# Substitutions in a minibinder against a DNA ligase BRCT domain

Target, the BRCT domain of DNA ligase from Bifidobacterium animalis subsp. lactis: GLPQTLEGKSVVVTGTLEHFSRESAKEAIERRGGKASGSVSRKTDWVVVGANPGSKATKAEELGIPIIDEQQFDTLLATGDVQ

Starting binder, 94 residues: SDAIDAELNRQDAGLSIAEKRKNYTAQKKGYTAEIKALVAIIKAGKGTEATYARLELVIAMLDSLFQRMVDYGFLTNEEIKQTQALWKEAIAVL

Predicted structure:
Amino acid sequence: GLPQTLEGKSVVVTGTLEHFSRESAKEAIERRGGKASGSVSRKTDWVVVGANPGSKATKAEELGIPIIDEQQFDTLLATGDVQ
Amino acid sequence: SDAIDAELNRQDAGLSIAEKRKNYTAQKKGYTAEIKALVAIIKAGKGTEATYARLELVIAMLDSLFQRMVDYGFLTNEEIKQTQALWKEAIAVL
């Protein structure tokens, strides 16, 4: 099984990713114990922003939720951290 | 947002790309007009709790539709920028 790097974490994805569909990004998060949320809230840990992002990126900026790119998302999935 | 996406999947069942484009374009026009109207009500100081709740819902509906339209290539770069600007204005009054 996959490492549970995202246990207890909530992640939102917006925009178009190069290596993930919407569904495969959700699956990648969930297989690692994370919650793939459909909306941004103060409980959201990260927002992954691809190309041409939607309103969720704007909401993340408003609430001060960390925004990460796809490379950082890959690192997050592998390690549980963006660095 | 899962419920909104599920409804769009139901609407799309069996439709051609051309039919999807026509439906999405009409829906986008409607949601855009409604967001502008709700923002105008709020900026005029006439917003109620129902106004704000409706604005949040319509933003979410447009967001799901927008992502599909981008994925299908139904929007020009200018249309994408205009929609993103609309969200920035709308979210600012929430």

The site centred on the target's N52–P53–G54 loop and the following helix, which carries S55, T58 and E62. The binder met it mainly with helices 3 and 4. All structures and outcomes here were predicted computationally, and none was checked by experiment. Each variant was made by substituting binder residues in the running best.

## The N-terminus and the hydrogen bonds to the target backbone

The first variant carried S to E at position 1, where serine had hydrogen-bonded to the backbone of target G38. The substitution was predicted to be neutral for binding and was not kept. E1 only brushed target G38 and S39, and binder Q67 lost its hydrogen bond to target G15, suggesting that neither bond mattered much.

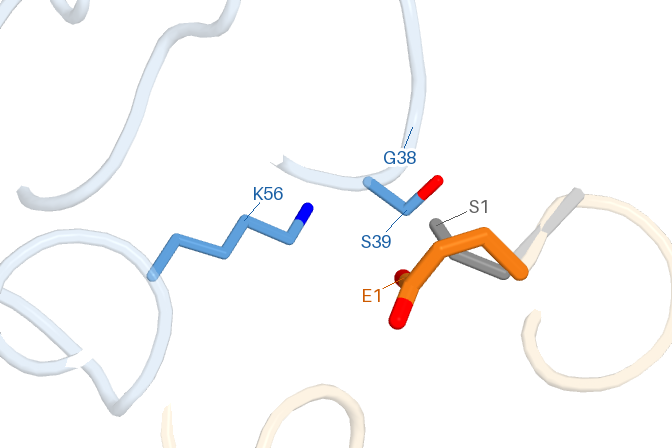
S to E at position 1, with the old side chain in gray, the new one in orange, and target G38, S39 and K56 in blue. Dashes in these pictures mark polar contacts in a single prediction; a bond that most other predictions lack is treated as absent in the text.

Next came D to N at position 2 with Q to M at position 84. D2 had grazed target K26, and Q84 had hydrogen-bonded to the backbone of target P53. With both substitutions, the modelled complex seemed far more loosely bound. No reliable pose emerged. Methionine cannot replace glutamine's hydrogen bond, a plausible cause, although the two changes were not separated.

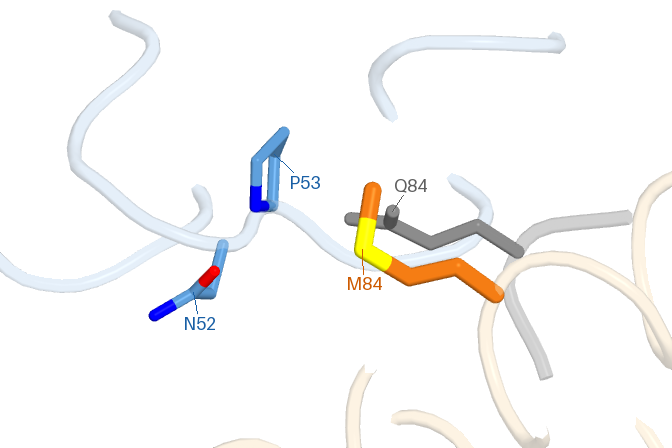
Q to M at position 84, beside target N52 and P53.

D to L at position 63 replaced an aspartate that lay against target S55 and hydrogen-bonded to both its backbone and its side chain. Predicted binding dropped sharply. The binder could not be placed with confidence, probably because leucine, though similar in size, accepts no hydrogen bonds.

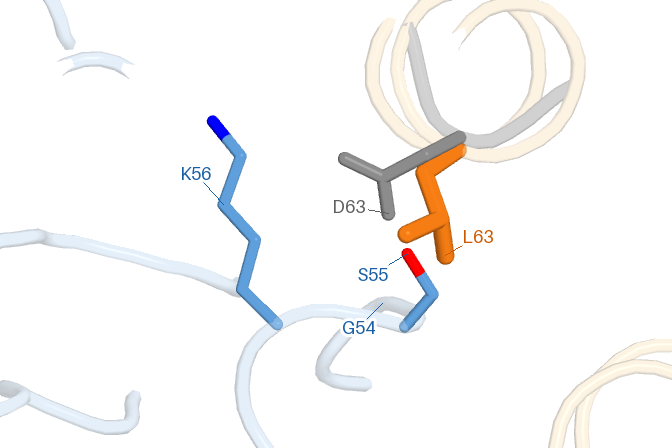
D to L at position 63, overlaid on the earlier pose, with target G54, S55 and K56.

## Helix 3 along the target loops

Q to L at position 67 replaced the glutamine that hydrogen-bonded to the backbone of target G15. It yielded a binder expected to grip the target more firmly, which became the running best. L67 lightly touched target T14, G15, R22, N52 and G54, contacts too faint to explain the gain clearly.

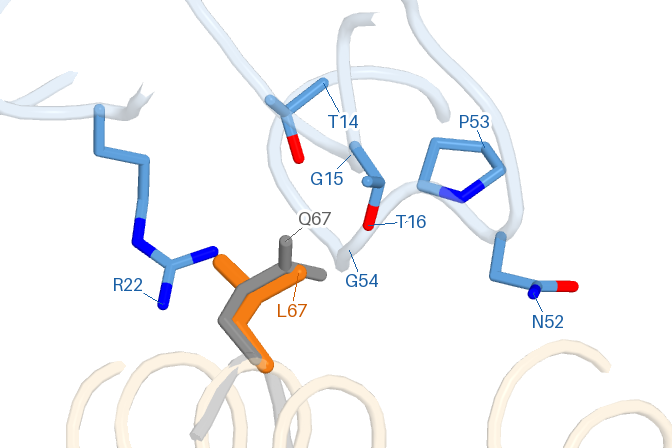
Q to L at position 67, among target T14, G15, R22, N52 and G54.

I to L at position 59 was paired with L to V at position 67. I59 had skimmed target S55, and L67 had made the light contacts just described. Following these substitutions, the computed complex was far less stable. L59 had no lasting contact, V67 only grazed target R22, and binder D63 no longer rested against target S55. Either change might have unsettled helix 3.

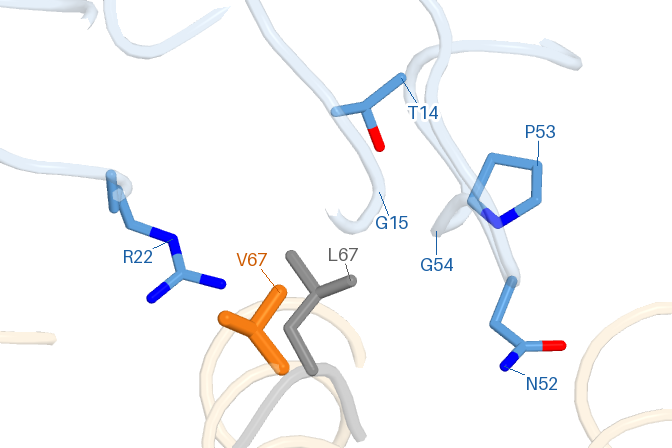
L to V at position 67, near target G15, R22 and N52.

## Helix 4 and the aromatic patch

I to V at position 91 shortened a side chain lying against target T58 and E62. Introducing it lowered predicted affinity. V91 kept both contacts, so the loss may have reflected a thinner fit with one carbon fewer.

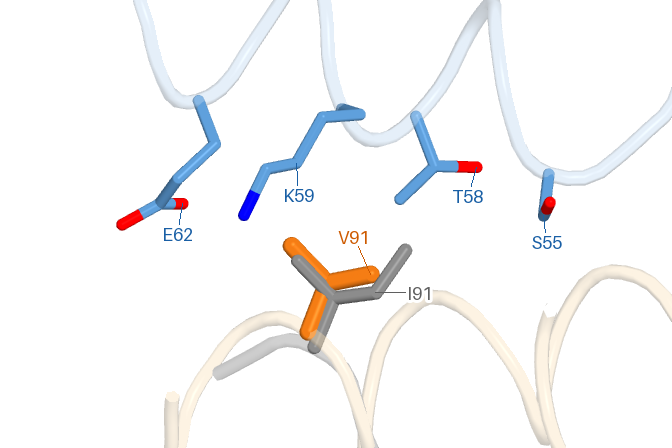
I to V at position 91, with target S55, T58, K59 and E62.

K to Q at position 88 changed a residue that had only just reached target T58. It was predicted to be detrimental to binding. Q88 made the same faint contact, but a salt bridge present in the running best, between binder D71 and target R22, disappeared. The effect was perhaps indirect.

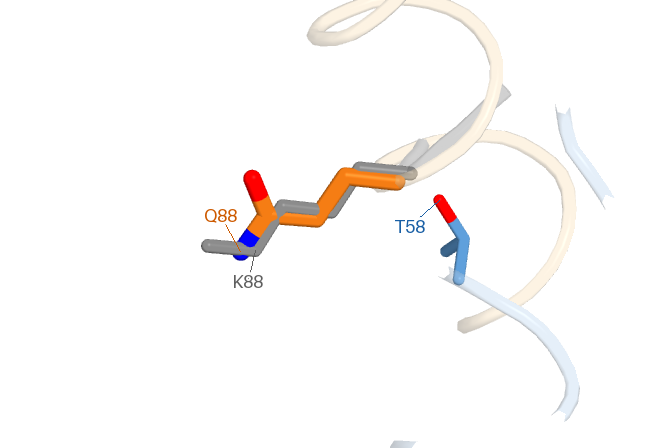
K to Q at position 88, beside target T58.

I to Q at position 59 came with W to R at position 87. I59 had brushed target S55, while W87 had covered target G54 and S55. With this pair, the modelled complex seemed much more loosely bound. It had no dependable pose. Glycine leaves backbone exposed for a ring to lie on, and charged arginine probably suited that surface poorly, though Q59 may have contributed.

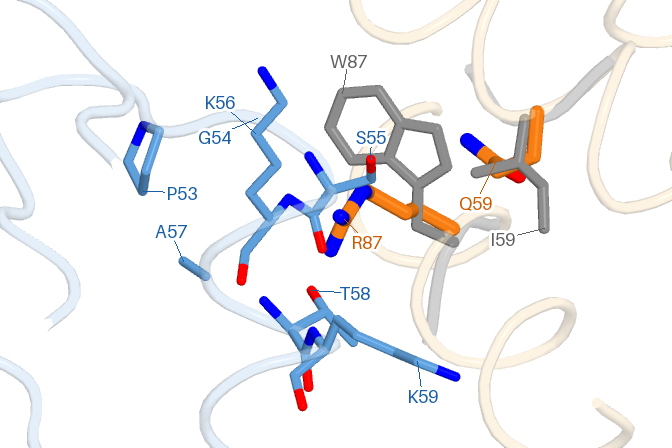
W to R at position 87 and I to Q at position 59, overlaid on the earlier pose, with target P53 through K59.

S to E at position 1 returned alongside F to L at position 66. S1 now grazed target G38 and K56, and F66 sat against target G54. Predicted binding fell steeply, and the binder's placement became uncertain. Since E1 alone had been neutral in the starting binder, loss of the ring was the likelier cause.

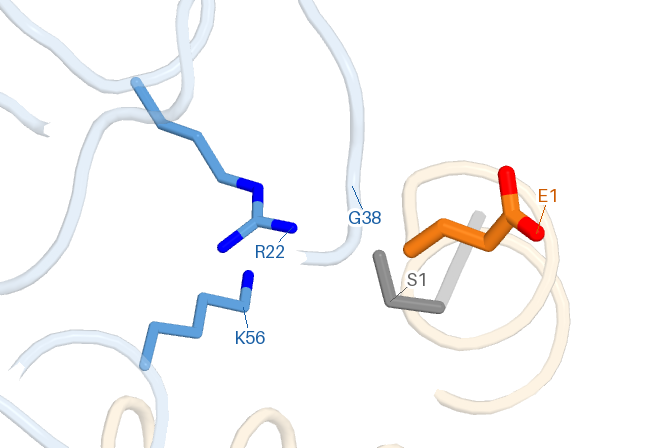
S to E at position 1, with target R22, G38 and K56.

D to E at position 2 was combined with W to F at position 87. D2 by now formed a salt bridge with target K26, and W87 lay over target G54 and S55. The pair yielded a binder predicted to hold the target more firmly, and both substitutions were carried forward. E2 and F87 preserved those contacts, while binder I91 additionally settled against target S55. A smaller ring may have let helix 4 sit closer, but neither change was tested alone.

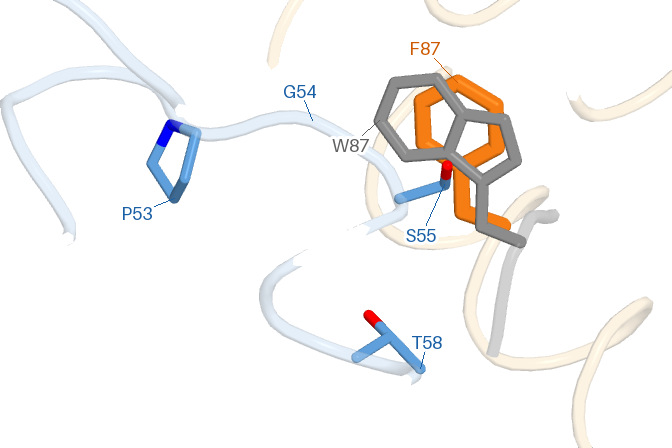
W to F at position 87, with target P53, G54, S55 and T58.

F to P at position 87 and K to Y at position 88 altered the ring over target G54 and S55 and the lysine skimming target T58. Following them, the computed complex was much less stable. No trustworthy pose remained. Proline removes the aromatic surface and tends to break helices, a likely explanation, although the tyrosine's share was unknown.

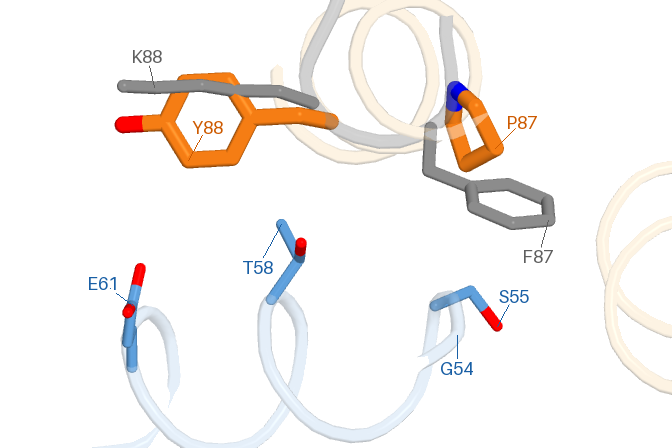
F to P at position 87 and K to Y at position 88, overlaid on the earlier pose, with target G54, S55, T58 and E61.

## The polar contacts of helix 3

D to H at position 63 accompanied I to V at position 80. D63 had hydrogen-bonded to target S55, and I80 had leaned on target N52. Introducing both greatly lowered expected affinity and left the pose unresolved. Together with the earlier leucine, this suggested that position 63 needed its compact carboxylate, though V80 may also have cost something.

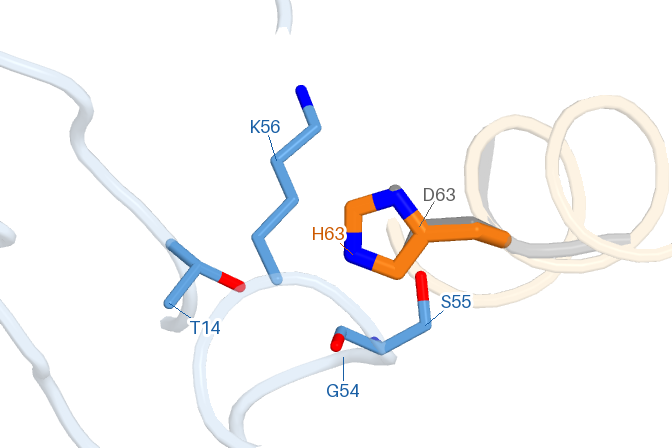
D to H at position 63, overlaid on the earlier pose, with target T14, G54, S55 and K56.

L to Q at position 67 restored the original residue in place of a leucine that lightly touched the target loops and R22. It was predicted to be neutral for binding, so L67 stayed. Q67 lay against target G15 and hydrogen-bonded to its backbone and to target T16. Leucine's earlier advantage apparently depended on the rest of the binder.

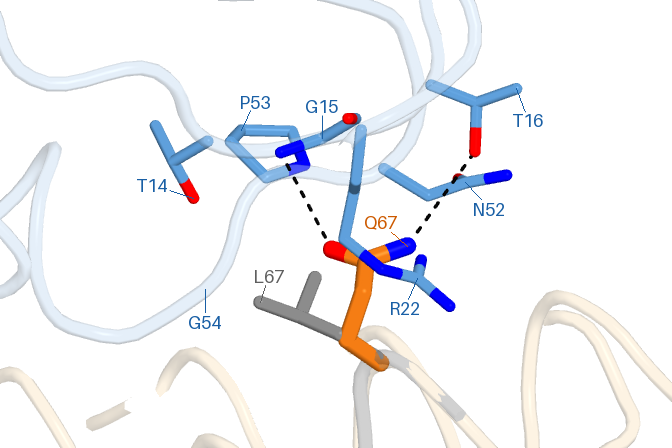
L to Q at position 67, near target G15, T16, R22 and N52.

A to D at position 60 was paired with L to T at position 67. A60 had made no persistent contact, and L67 only glancing ones. With these substitutions, the modelled complex seemed more tightly bound, and the variant became the running best. D60 formed a salt bridge with target K59, and T67 nestled against target R22. Charge pairing, the closer fit or both could have supplied the gain.

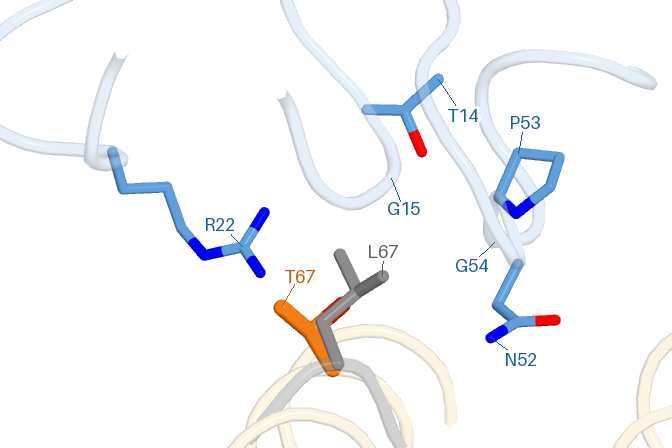
L to T at position 67, near target G15, R22 and N52.

D to E at position 60 and F to I at position 66 changed the partners of target K59 and G54, respectively. Given both, predicted binding dropped heavily, with no credible pose. Glutamate kept the charge, though with a longer reach, so suspicion again fell mainly on the missing ring.

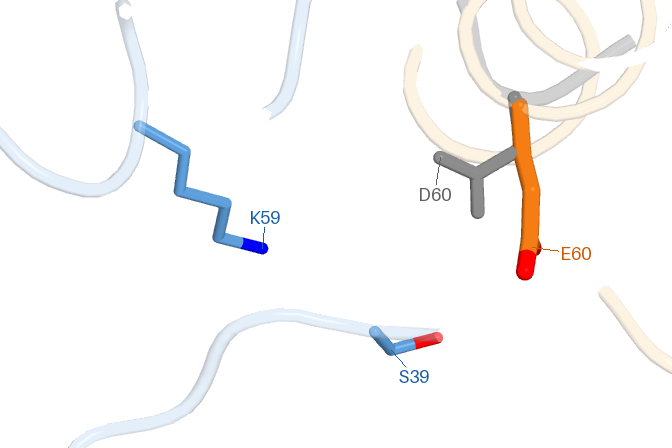
D to E at position 60, with target S39 and K59.

D to N at position 71 neutralized the aspartate paired with target R22. It yielded a binder expected to grip less firmly than the running best. N71 merely brushed target T16, while binder T67 lost its close fit with target R22 and binder I91 with target S55. Asparagine is nearly the same shape, so the charge probably mattered.

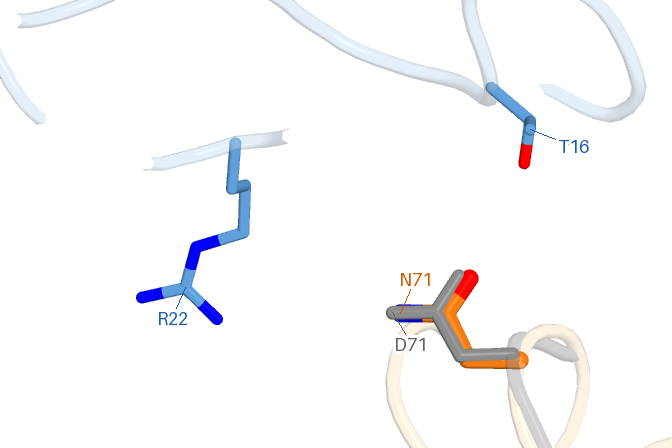
D to N at position 71, with target T16 and R22.

## Helix 4 along the target helix

Q to F at position 84 came with I to Y at position 91. Q84 had hydrogen-bonded to the backbone of target P53, and I91 had fitted among target S55, T58, K59 and E62. Following this pair, the computed complex was far less stable. No pose could be trusted. The lost hydrogen bond, crowding by the rings or both may have been responsible.

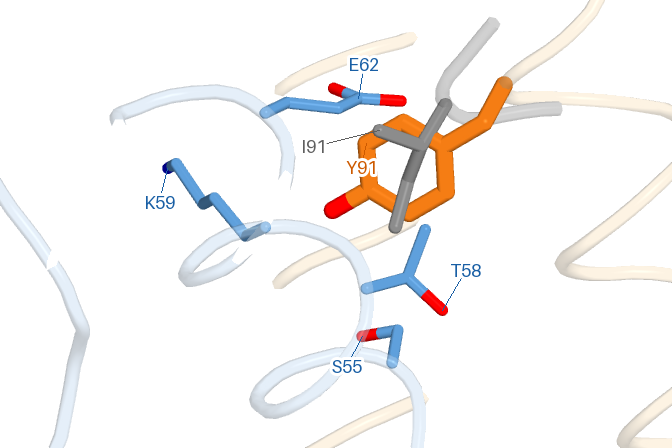
I to Y at position 91, with target S55, T58, K59 and E62.

I to T at position 80 and I to N at position 91 replaced the isoleucines resting on target N52 and on the target helix. Introducing them lowered predicted affinity greatly. T80 still met target N52, while N91 hydrogen-bonded to target T58 and the S55 backbone and lay against K59. These polar contacts apparently did not repay the loss of hydrophobic surface at the two positions.

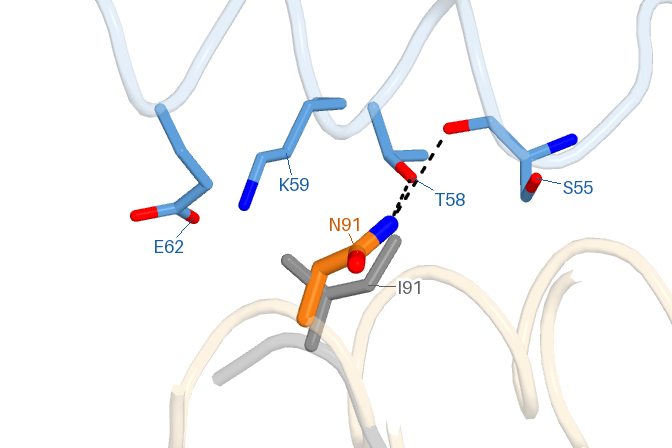
I to N at position 91, with target S55, T58, K59 and E62.

## The whole interface

The best design overall carried D to E at position 2, A to D at position 60, Q to T at position 67 and W to F at position 87. It was predicted to bind far better than the starting binder, with a confidently modelled interface in which binder D63 also formed a salt bridge with target K56.

Final binder: SEAIDAELNRQDAGLSIAEKRKNYTAQKKGYTAEIKALVAIIKAGKGTEATYARLELVIDMLDSLFTRMVDYGFLTNEEIKQTQALFKEAIAVL

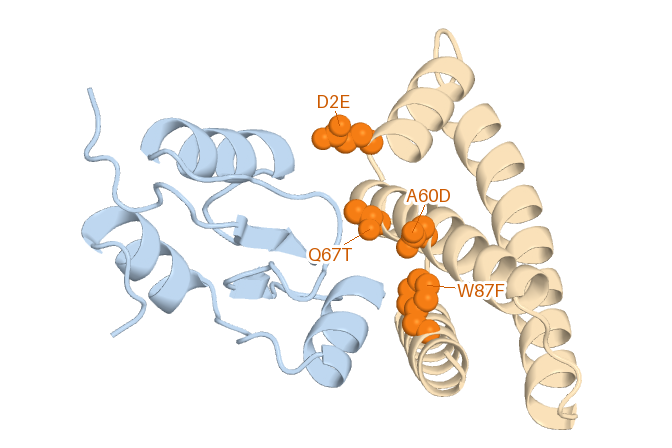
The final complex, with the target in pale blue, the binder in pale orange and the side chains that differ from the start as orange spheres.

The predictions favored a binder that surrounded target G54 and S55 with an aspartate at position 63 and aromatic rings at 66 and 87, both phenylalanine in the best design. They favored isoleucine at 91 against the target helix, a negative charge at 71 facing target R22, and lysine over glutamine at 88. Support for binder D60 opposite target K59, T67 against R22, I80 on N52 and Q84 at the P53 backbone came only from paired substitutions, as did the case for the rings.

The predictions argued against replacing binder D63, neutralizing D71 or shortening I91. Less certainly, they also disfavored removing either ring, putting proline in helix 4, or exchanging that helix's interface isoleucines for polar or bulky residues.